User: The target is a DUF4326 domain-containing protein.

Target sequence: MAVLNKHHHGGQIPQGAVNIMRGTLFGNPFVIGRDGDRTEVVEKYRQYLWKRIREDYTFMNAVYKLHGRDLCCCCAPAACHGHVLERAAAWLELRSRPAEENQSDAPAGR

Starting minibinder: QSEEEEEVRTMKHLFVNTAEPFSDEELESFIASALRSEHGRVFARNKRRIFSRTVRALKRRGIDSEKFERVFKRFLAQ

Co-folded model of the target and the binder:
Amino acid sequence: MAVLNKHHHGGQIPQGAVNIMRGTLFGNPFVIGRDGDRTEVVEKYRQYLWKRIREDYTFMNAVYKLHGRDLCCCCAPAACHGHVLERAAAWLELRSRPAEENQSDAPAGR
Amino acid sequence: QSEEEEEVRTMKHLFVNTAEPFSDEELESFIASALRSEHGRVFARNKRRIFSRTVRALKRRGIDSEKFERVFKRFLAQ
């Protein structure tokens, strides 16, 4: 699972990748400049994303299903909301695993 | 059939993610949103299986299931 930049792929969304740019379900509604600098905007998106996940089954389901999919934006590798989505999908998948897959007799590897 | 079973598995996984961090009100609202979702018919058809699988998963993980059981049972009676 990776965050791709469409400008590195001929201005196209690579096949199999999910479009996460503004105007899609996963778009960042916060604008750099208007809503803060890049770091502040990404942090606002993180808070917004988790609030929406908690309130809306359809949205949580959609984020969960991003696991294993490449995400396509227009600003990677610069900090972007795609990395927030990537971490959220991974967190939801990790928490959904059967307990036996997460068990370890060794303390190393945490 | 396998599509419906996969959706049931996903629903169970997502509800496991809610049991600890959600308040009673957030959990009730979340379950209601699942019923209203595009997956609501699958959910309604399988709600007892989803309930039992979720409770079993919580207990295997050592997570207190009492809140989830109490709130979810309201939807089983509908």

All structures and outcomes here are computed predictions, not measurements.

Is T18K something I'd regret ordering, binding-wise?

Model: Probably; predicted binding gets much worse. T18, in the binder's first helix, only grazes target M60, and the variant has no reliable placement on the target. A long, charged lysine may fit poorly beside that nonpolar side chain.

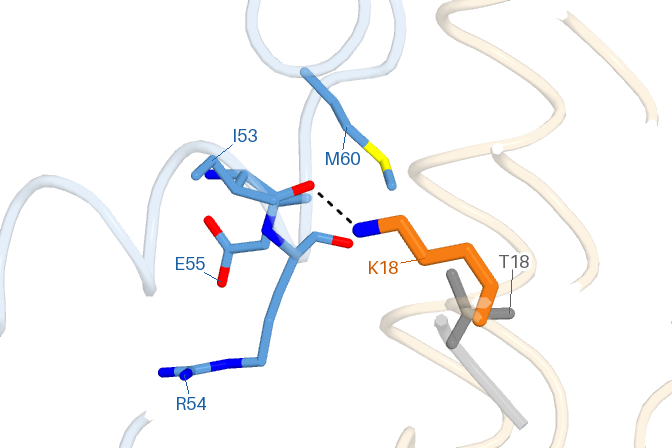
T18K near target I53, R54, E55 and M60, with the old side chain gray, the new one orange and target residues blue. In every panel, a dashed line is a polar contact in that particular model; the discussion ignores those that don't recur across predictions.

User: Does E7L reduce the binder's predicted affinity?

Model: Yes, computed affinity falls sharply. E7, in helix 1, forms a salt bridge with target K65, which leucine cannot do. Losing that charge pair may be why no dependable complex emerges.

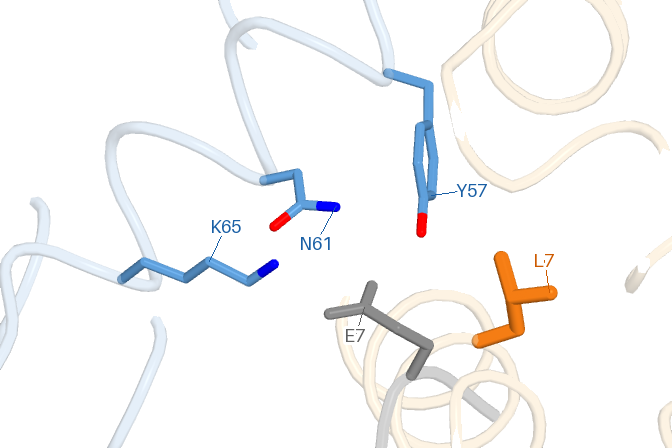
E7L overlaid on the earlier pose, with target Y57, N61 and K65.

User: Are M11L, L14I and A34I together likely to harm binding?

Model: Yes, they are predicted to be very harmful. Binder M11 and L14 in helix 1 and A34 in helix 2 all rest against target Y57, and L14 also touches target M60, N61 and Y64. The replacements are all nonpolar, yet the binding mode becomes uncertain. Shape may matter here, though no single mutation can be blamed.

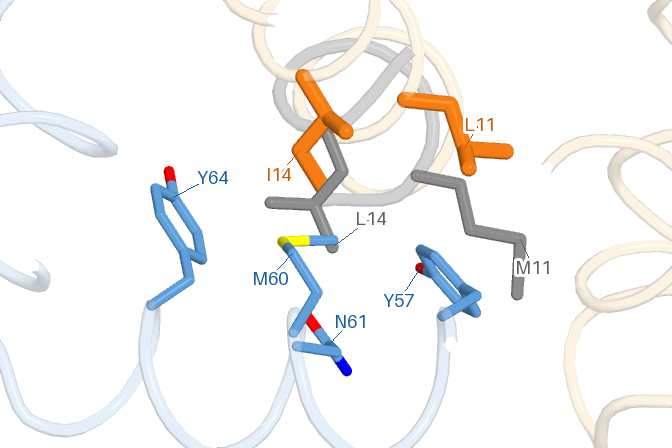
L14I and M11L with target Y57, M60, N61 and Y64.

User: Consider L14R. Does it raise, lower or preserve binding?

Model: It lowers predicted binding, and the model finds no convincing pose. Leucine nestles into a largely nonpolar patch on the target, where arginine's charge would probably be costly to bury.

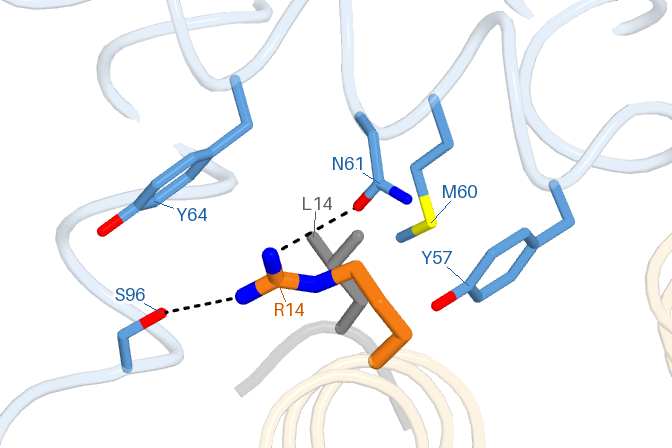
L14R with target Y57, M60, N61, Y64 and S96.

User: Is F30Y predicted to strengthen or weaken binding?

Model: It is predicted to weaken it. F30, in helix 2, lies against target D56, Y57 and M60. Tyrosine adds only a hydroxyl, but the placement becomes unreliable, suggesting there is no room or partner for that polar group.

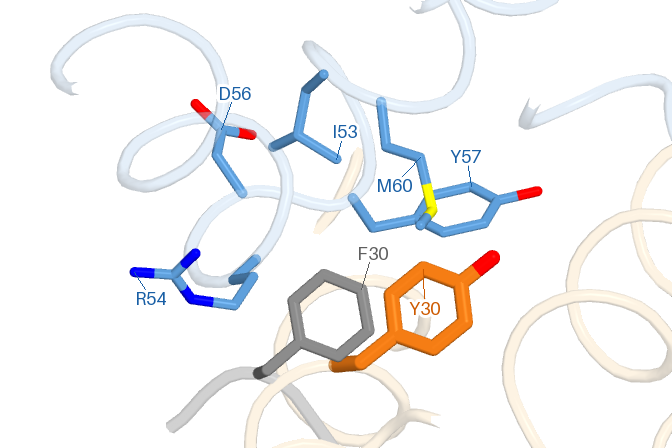
F30Y with target I53, R54, D56, Y57 and M60.

User: Following H13Y, S33H and R61Y, how does the binder compare with the working design?

Model: It is predicted to bind far worse, with no trustworthy pose. All three original residues make hydrogen bonds: H13 in helix 1 to target Y64, S33 in helix 2 to the backbone of target Y57, and R61 in helix 3 to the backbone of target R95, S96 and R97. The new rings may disrupt any of these.

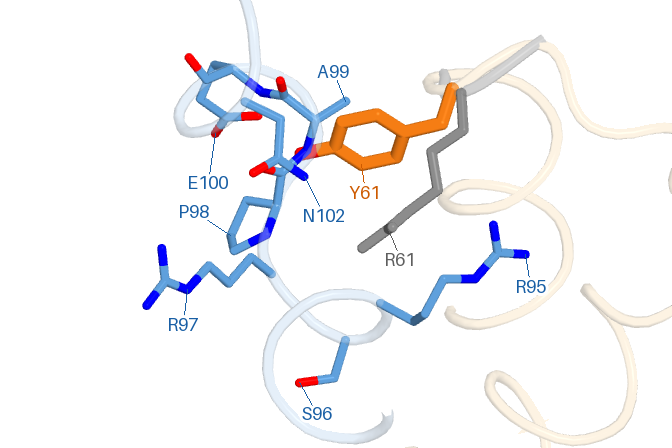
R61Y overlaid on the earlier pose, with the target stretch from R95 to E100.

User: Would I regret ordering S33K, A34Y and R61D together?

Model: Probably; modelled binding gets much worse and the pose is unresolved. Two small binder residues beside target Y57 become bulky, and aspartate cannot donate the hydrogen bonds that binder R61 offers the target backbone. Either change could be responsible.

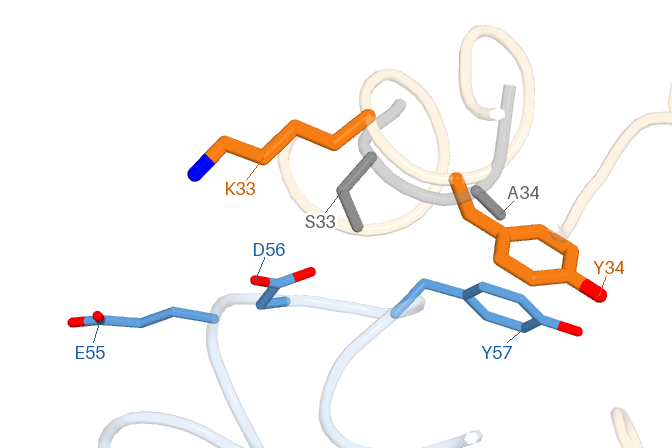
S33K and A34Y overlaid on the earlier pose, with target E55, D56 and Y57.

User: Does N17A reduce predicted affinity?

Model: No, computed affinity rises greatly. N17, in helix 1, touches target L92 and R95 and hydrogen-bonds to the L92 backbone. Alanine gives up L92 but stays against R95, hydrogen-bonding to it through the binder's backbone.

In the following binder loop, P21 gains contact with target W91 and R95, and F22 with target M60, while binder F30 loses target D56. A small, nonpolar side chain apparently lets this region settle closer. This variant becomes the working design.

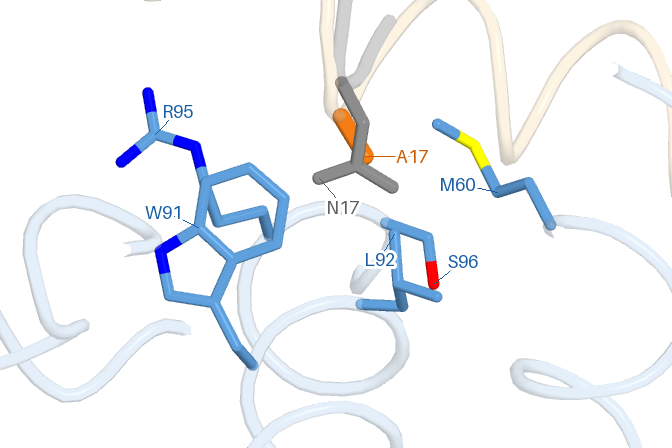
N17A with target M60, W91, L92, R95 and S96.

User: Are M11I, E26K and A34V likely to harm binding?

Model: Yes, the prediction is that they do. Binder I11 and V34 still touch target Y57, but in helix 2, E26's salt bridge with target R54 gives way to two neighbouring positive charges. Binder L14 also loses target N61, while S33, R36 and S37 gain contacts. Repulsion is a plausible cause, though E26K is not isolated.

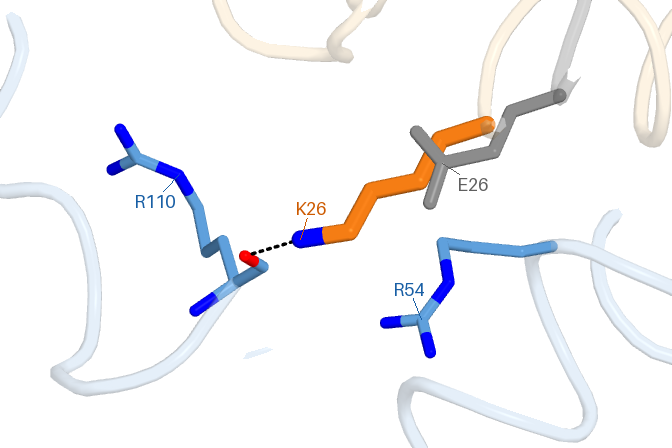
E26K with target R54 and R110.

User: Consider P21Q, F30M and S37N. Do they raise, lower or preserve binding?

Model: They lower predicted binding greatly, leaving no credible pose. The binder loses the proline against target W91 and R95 and the ring against target Y57 and M60. Loop residue S37 only brushes target Y57 and T58, so the first two mutations are likelier suspects.

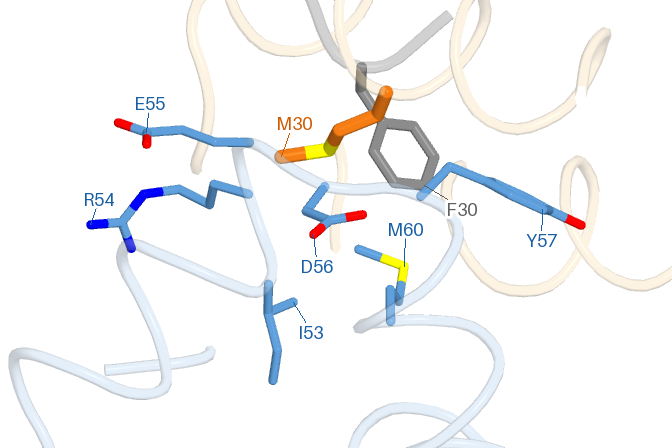
F30M overlaid on the earlier pose, with target I53, R54, D56, Y57 and M60.

User: Is the variant with H13R, A34T and A57Q predicted to strengthen or weaken binding?

Model: It is predicted to strengthen it. Binder R13 keeps histidine's hydrogen bond to target Y64 and contact with S96, adding a hydrogen bond to S96 and a salt bridge with E93. T34, like alanine, touches target Y57. In helix 3, A57 has no steady contact, whereas Q57 reaches target P98 and hydrogen-bonds to the A99 backbone.

Binder S33 also gains target D56, and binder E38 hydrogen-bonds to target T58. Longer polar side chains seem to find new partners, but the credit cannot be divided. All three mutations join N17A in the working design.

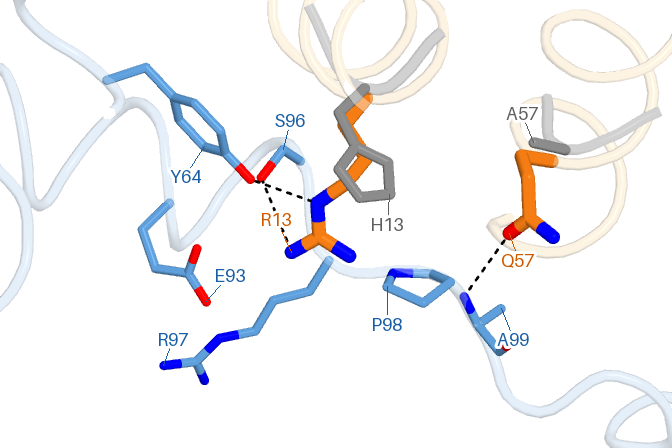
H13R and A57Q with target Y64, E93, S96, P98 and A99.

User: Following S29R, E38D and R61K, how does the binder compare with the working design?

Model: It is predicted to bind comparably. Position 29, in helix 2, skims the target either way. The shorter D38, in a binder loop, loses the hydrogen bond to target T58. Binder K61 keeps target A99 and the R97 backbone bond but loses the one to R95, and binder H39 loses its bond to target N61. The contacts don't explain why these losses cost so little. The working design stays.

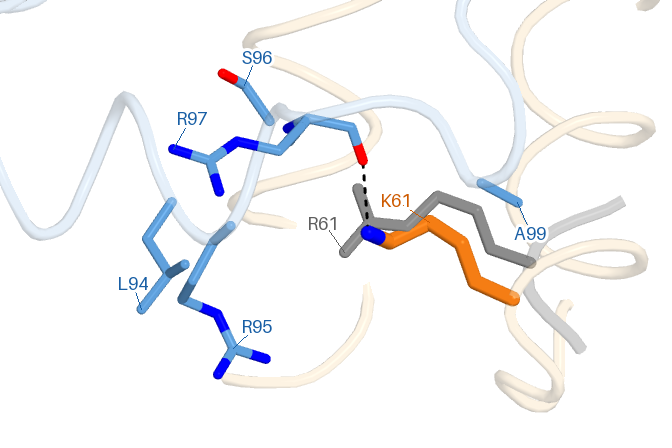
R61K with target R95, S96, R97 and A99.

User: Would I regret ordering V16T, F30M and R61K together?

Model: Probably; predicted binding drops steeply, with no settled pose. V16, in helix 1, hardly reaches target R95, so losing the binder's F30 ring or R61 hydrogen bonds seems the likelier cause.

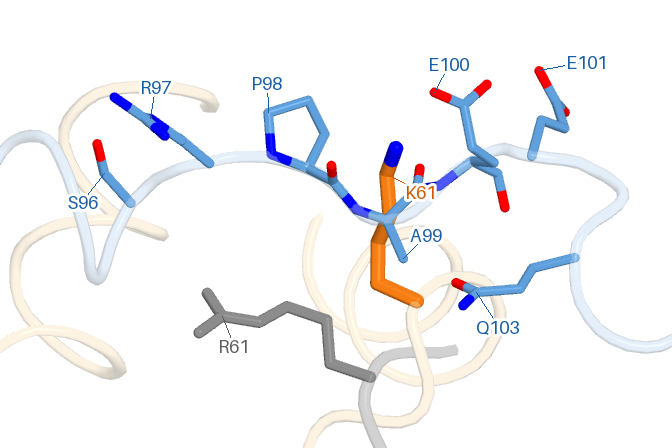
R61K overlaid on the earlier pose, with the target stretch from S96 to E101.

User: Does R61K alone reduce predicted affinity?

Model: Yes, computed affinity falls sharply, and the placement is uncertain. Lysine keeps the charge but lacks arginine's broad head, which bonds to the target backbone at both R95 and R97. That may matter, but the same mutation is tolerated alongside S29R and E38D, a difference the contacts don't explain.

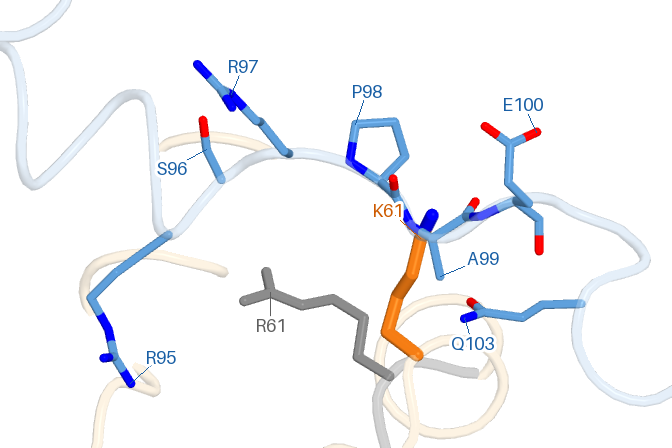
R61K overlaid on the earlier pose, with target R95, R97 and A99.

User: Is F30M alone likely to harm binding?

Model: Yes, it is predicted to be very harmful, with no reliable complex. Flexible methionine presumably cannot match a flat ring against target Y57 and M60. Since tyrosine also fares worse, the site appears to prefer an aromatic ring without a polar tip.

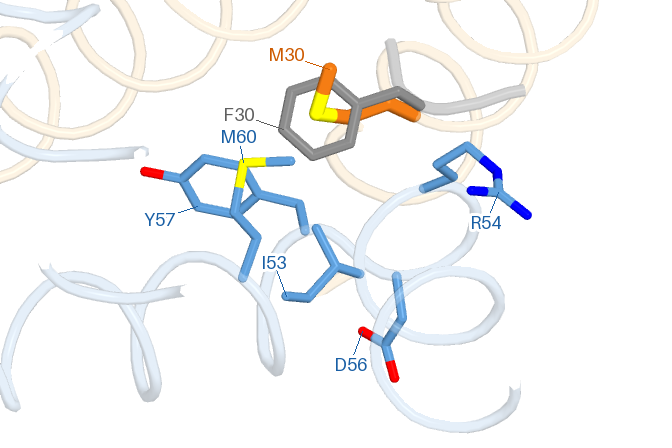
F30M overlaid on the earlier pose, with target D56, Y57 and M60.

User: Consider P21W, F30E and R60N. Do they raise, lower or preserve binding?

Model: They lower modelled binding greatly, and no clear pose remains. Tryptophan may crowd target W91 and R95, glutamate puts a charge where the binder's ring sat, and replacing R60 in helix 3 removes a salt bridge with target E101. Their effects cannot be separated.

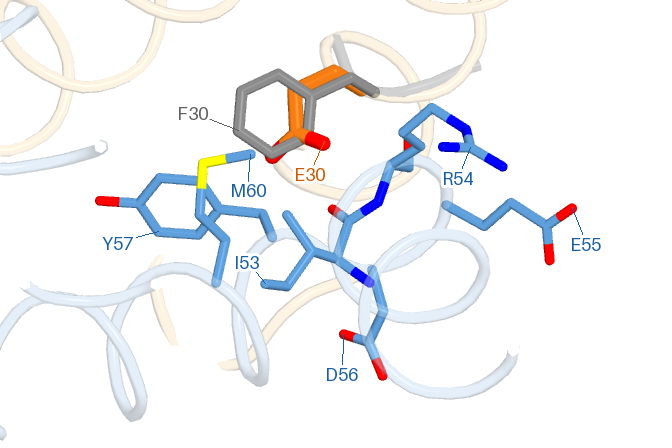
F30E overlaid on the earlier pose, with target E55, D56, Y57 and M60.

User: Is the variant with A17S, E26Q and R60L predicted to strengthen or weaken binding?

Model: It is predicted to weaken it greatly, and its placement is doubtful. The binder gives up the charges that pair with target R54 and E101, and gains a hydroxyl where alanine sits against target R95 and S96. Any of these could contribute.

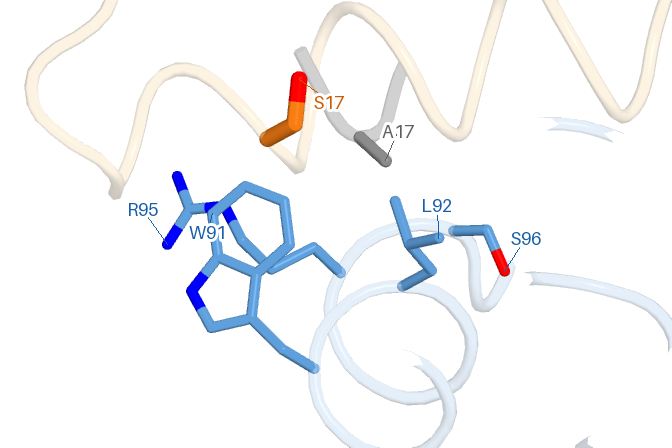
A17S overlaid on the earlier pose, with target W91, L92, R95 and S96.

User: Following E6R, how does the binder compare with the working design?

Model: Predicted binding is about the same. Neither side chain at this helix 1 position has lasting contact with the target, which probably explains why reversing the charge matters little. The working design stays.

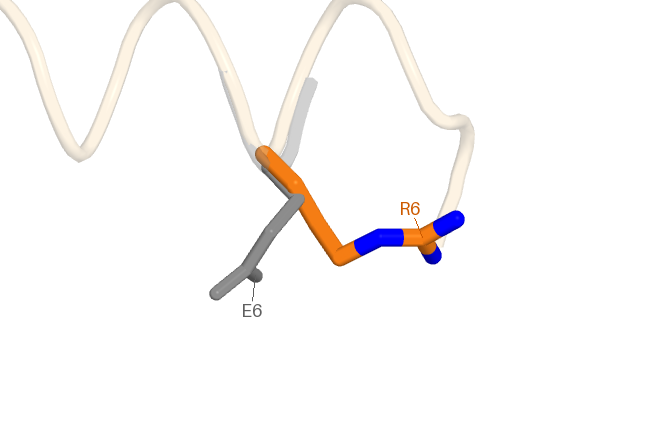
E6R, with no target residue close enough to be drawn.

User: Which design is best overall, and what does this target want?

Model: The best carries H13R, N17A, A34T and A57Q. It is predicted to bind far better than the start, with a confidently modelled interface.

Final sequence: QSEEEEEVRTMKRLFVATAEPFSDEELESFIASTLRSEHGRVFARNKRRIFSRTVRQLKRRGIDSEKFERVFKRFLAQ

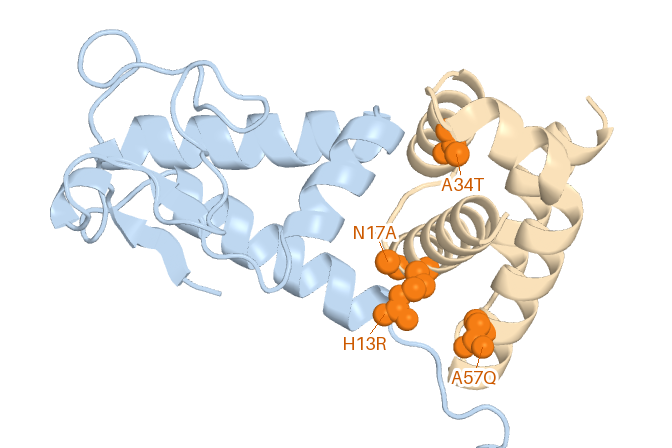
The final complex, with the target pale blue, the binder pale orange and side chains that differ from the start as orange spheres.

The predictions favor a nonpolar centre over target Y57, M60 and Y64, built around binder L14 and F30 with M11, T18 and F22 alongside. They favor alanine at binder position 17, the clearest single gain, with P21 against target W91 and R95.

Around that centre, the favored design pairs binder R13 with target E93, E20 with R95, E26 with R54 and R60 with E101. Binder Q57 and R61 hydrogen-bond to the target backbone, and the compact S33 and T34 sit beside target Y57. Most of these are supported only by grouped mutations or modelled contacts.

The predictions argue against a positive charge at binder position 14 or 18, against replacing F30 and, less consistently, against lysine for R61. They also favor keeping E7, although its salt bridge is absent from the final interface.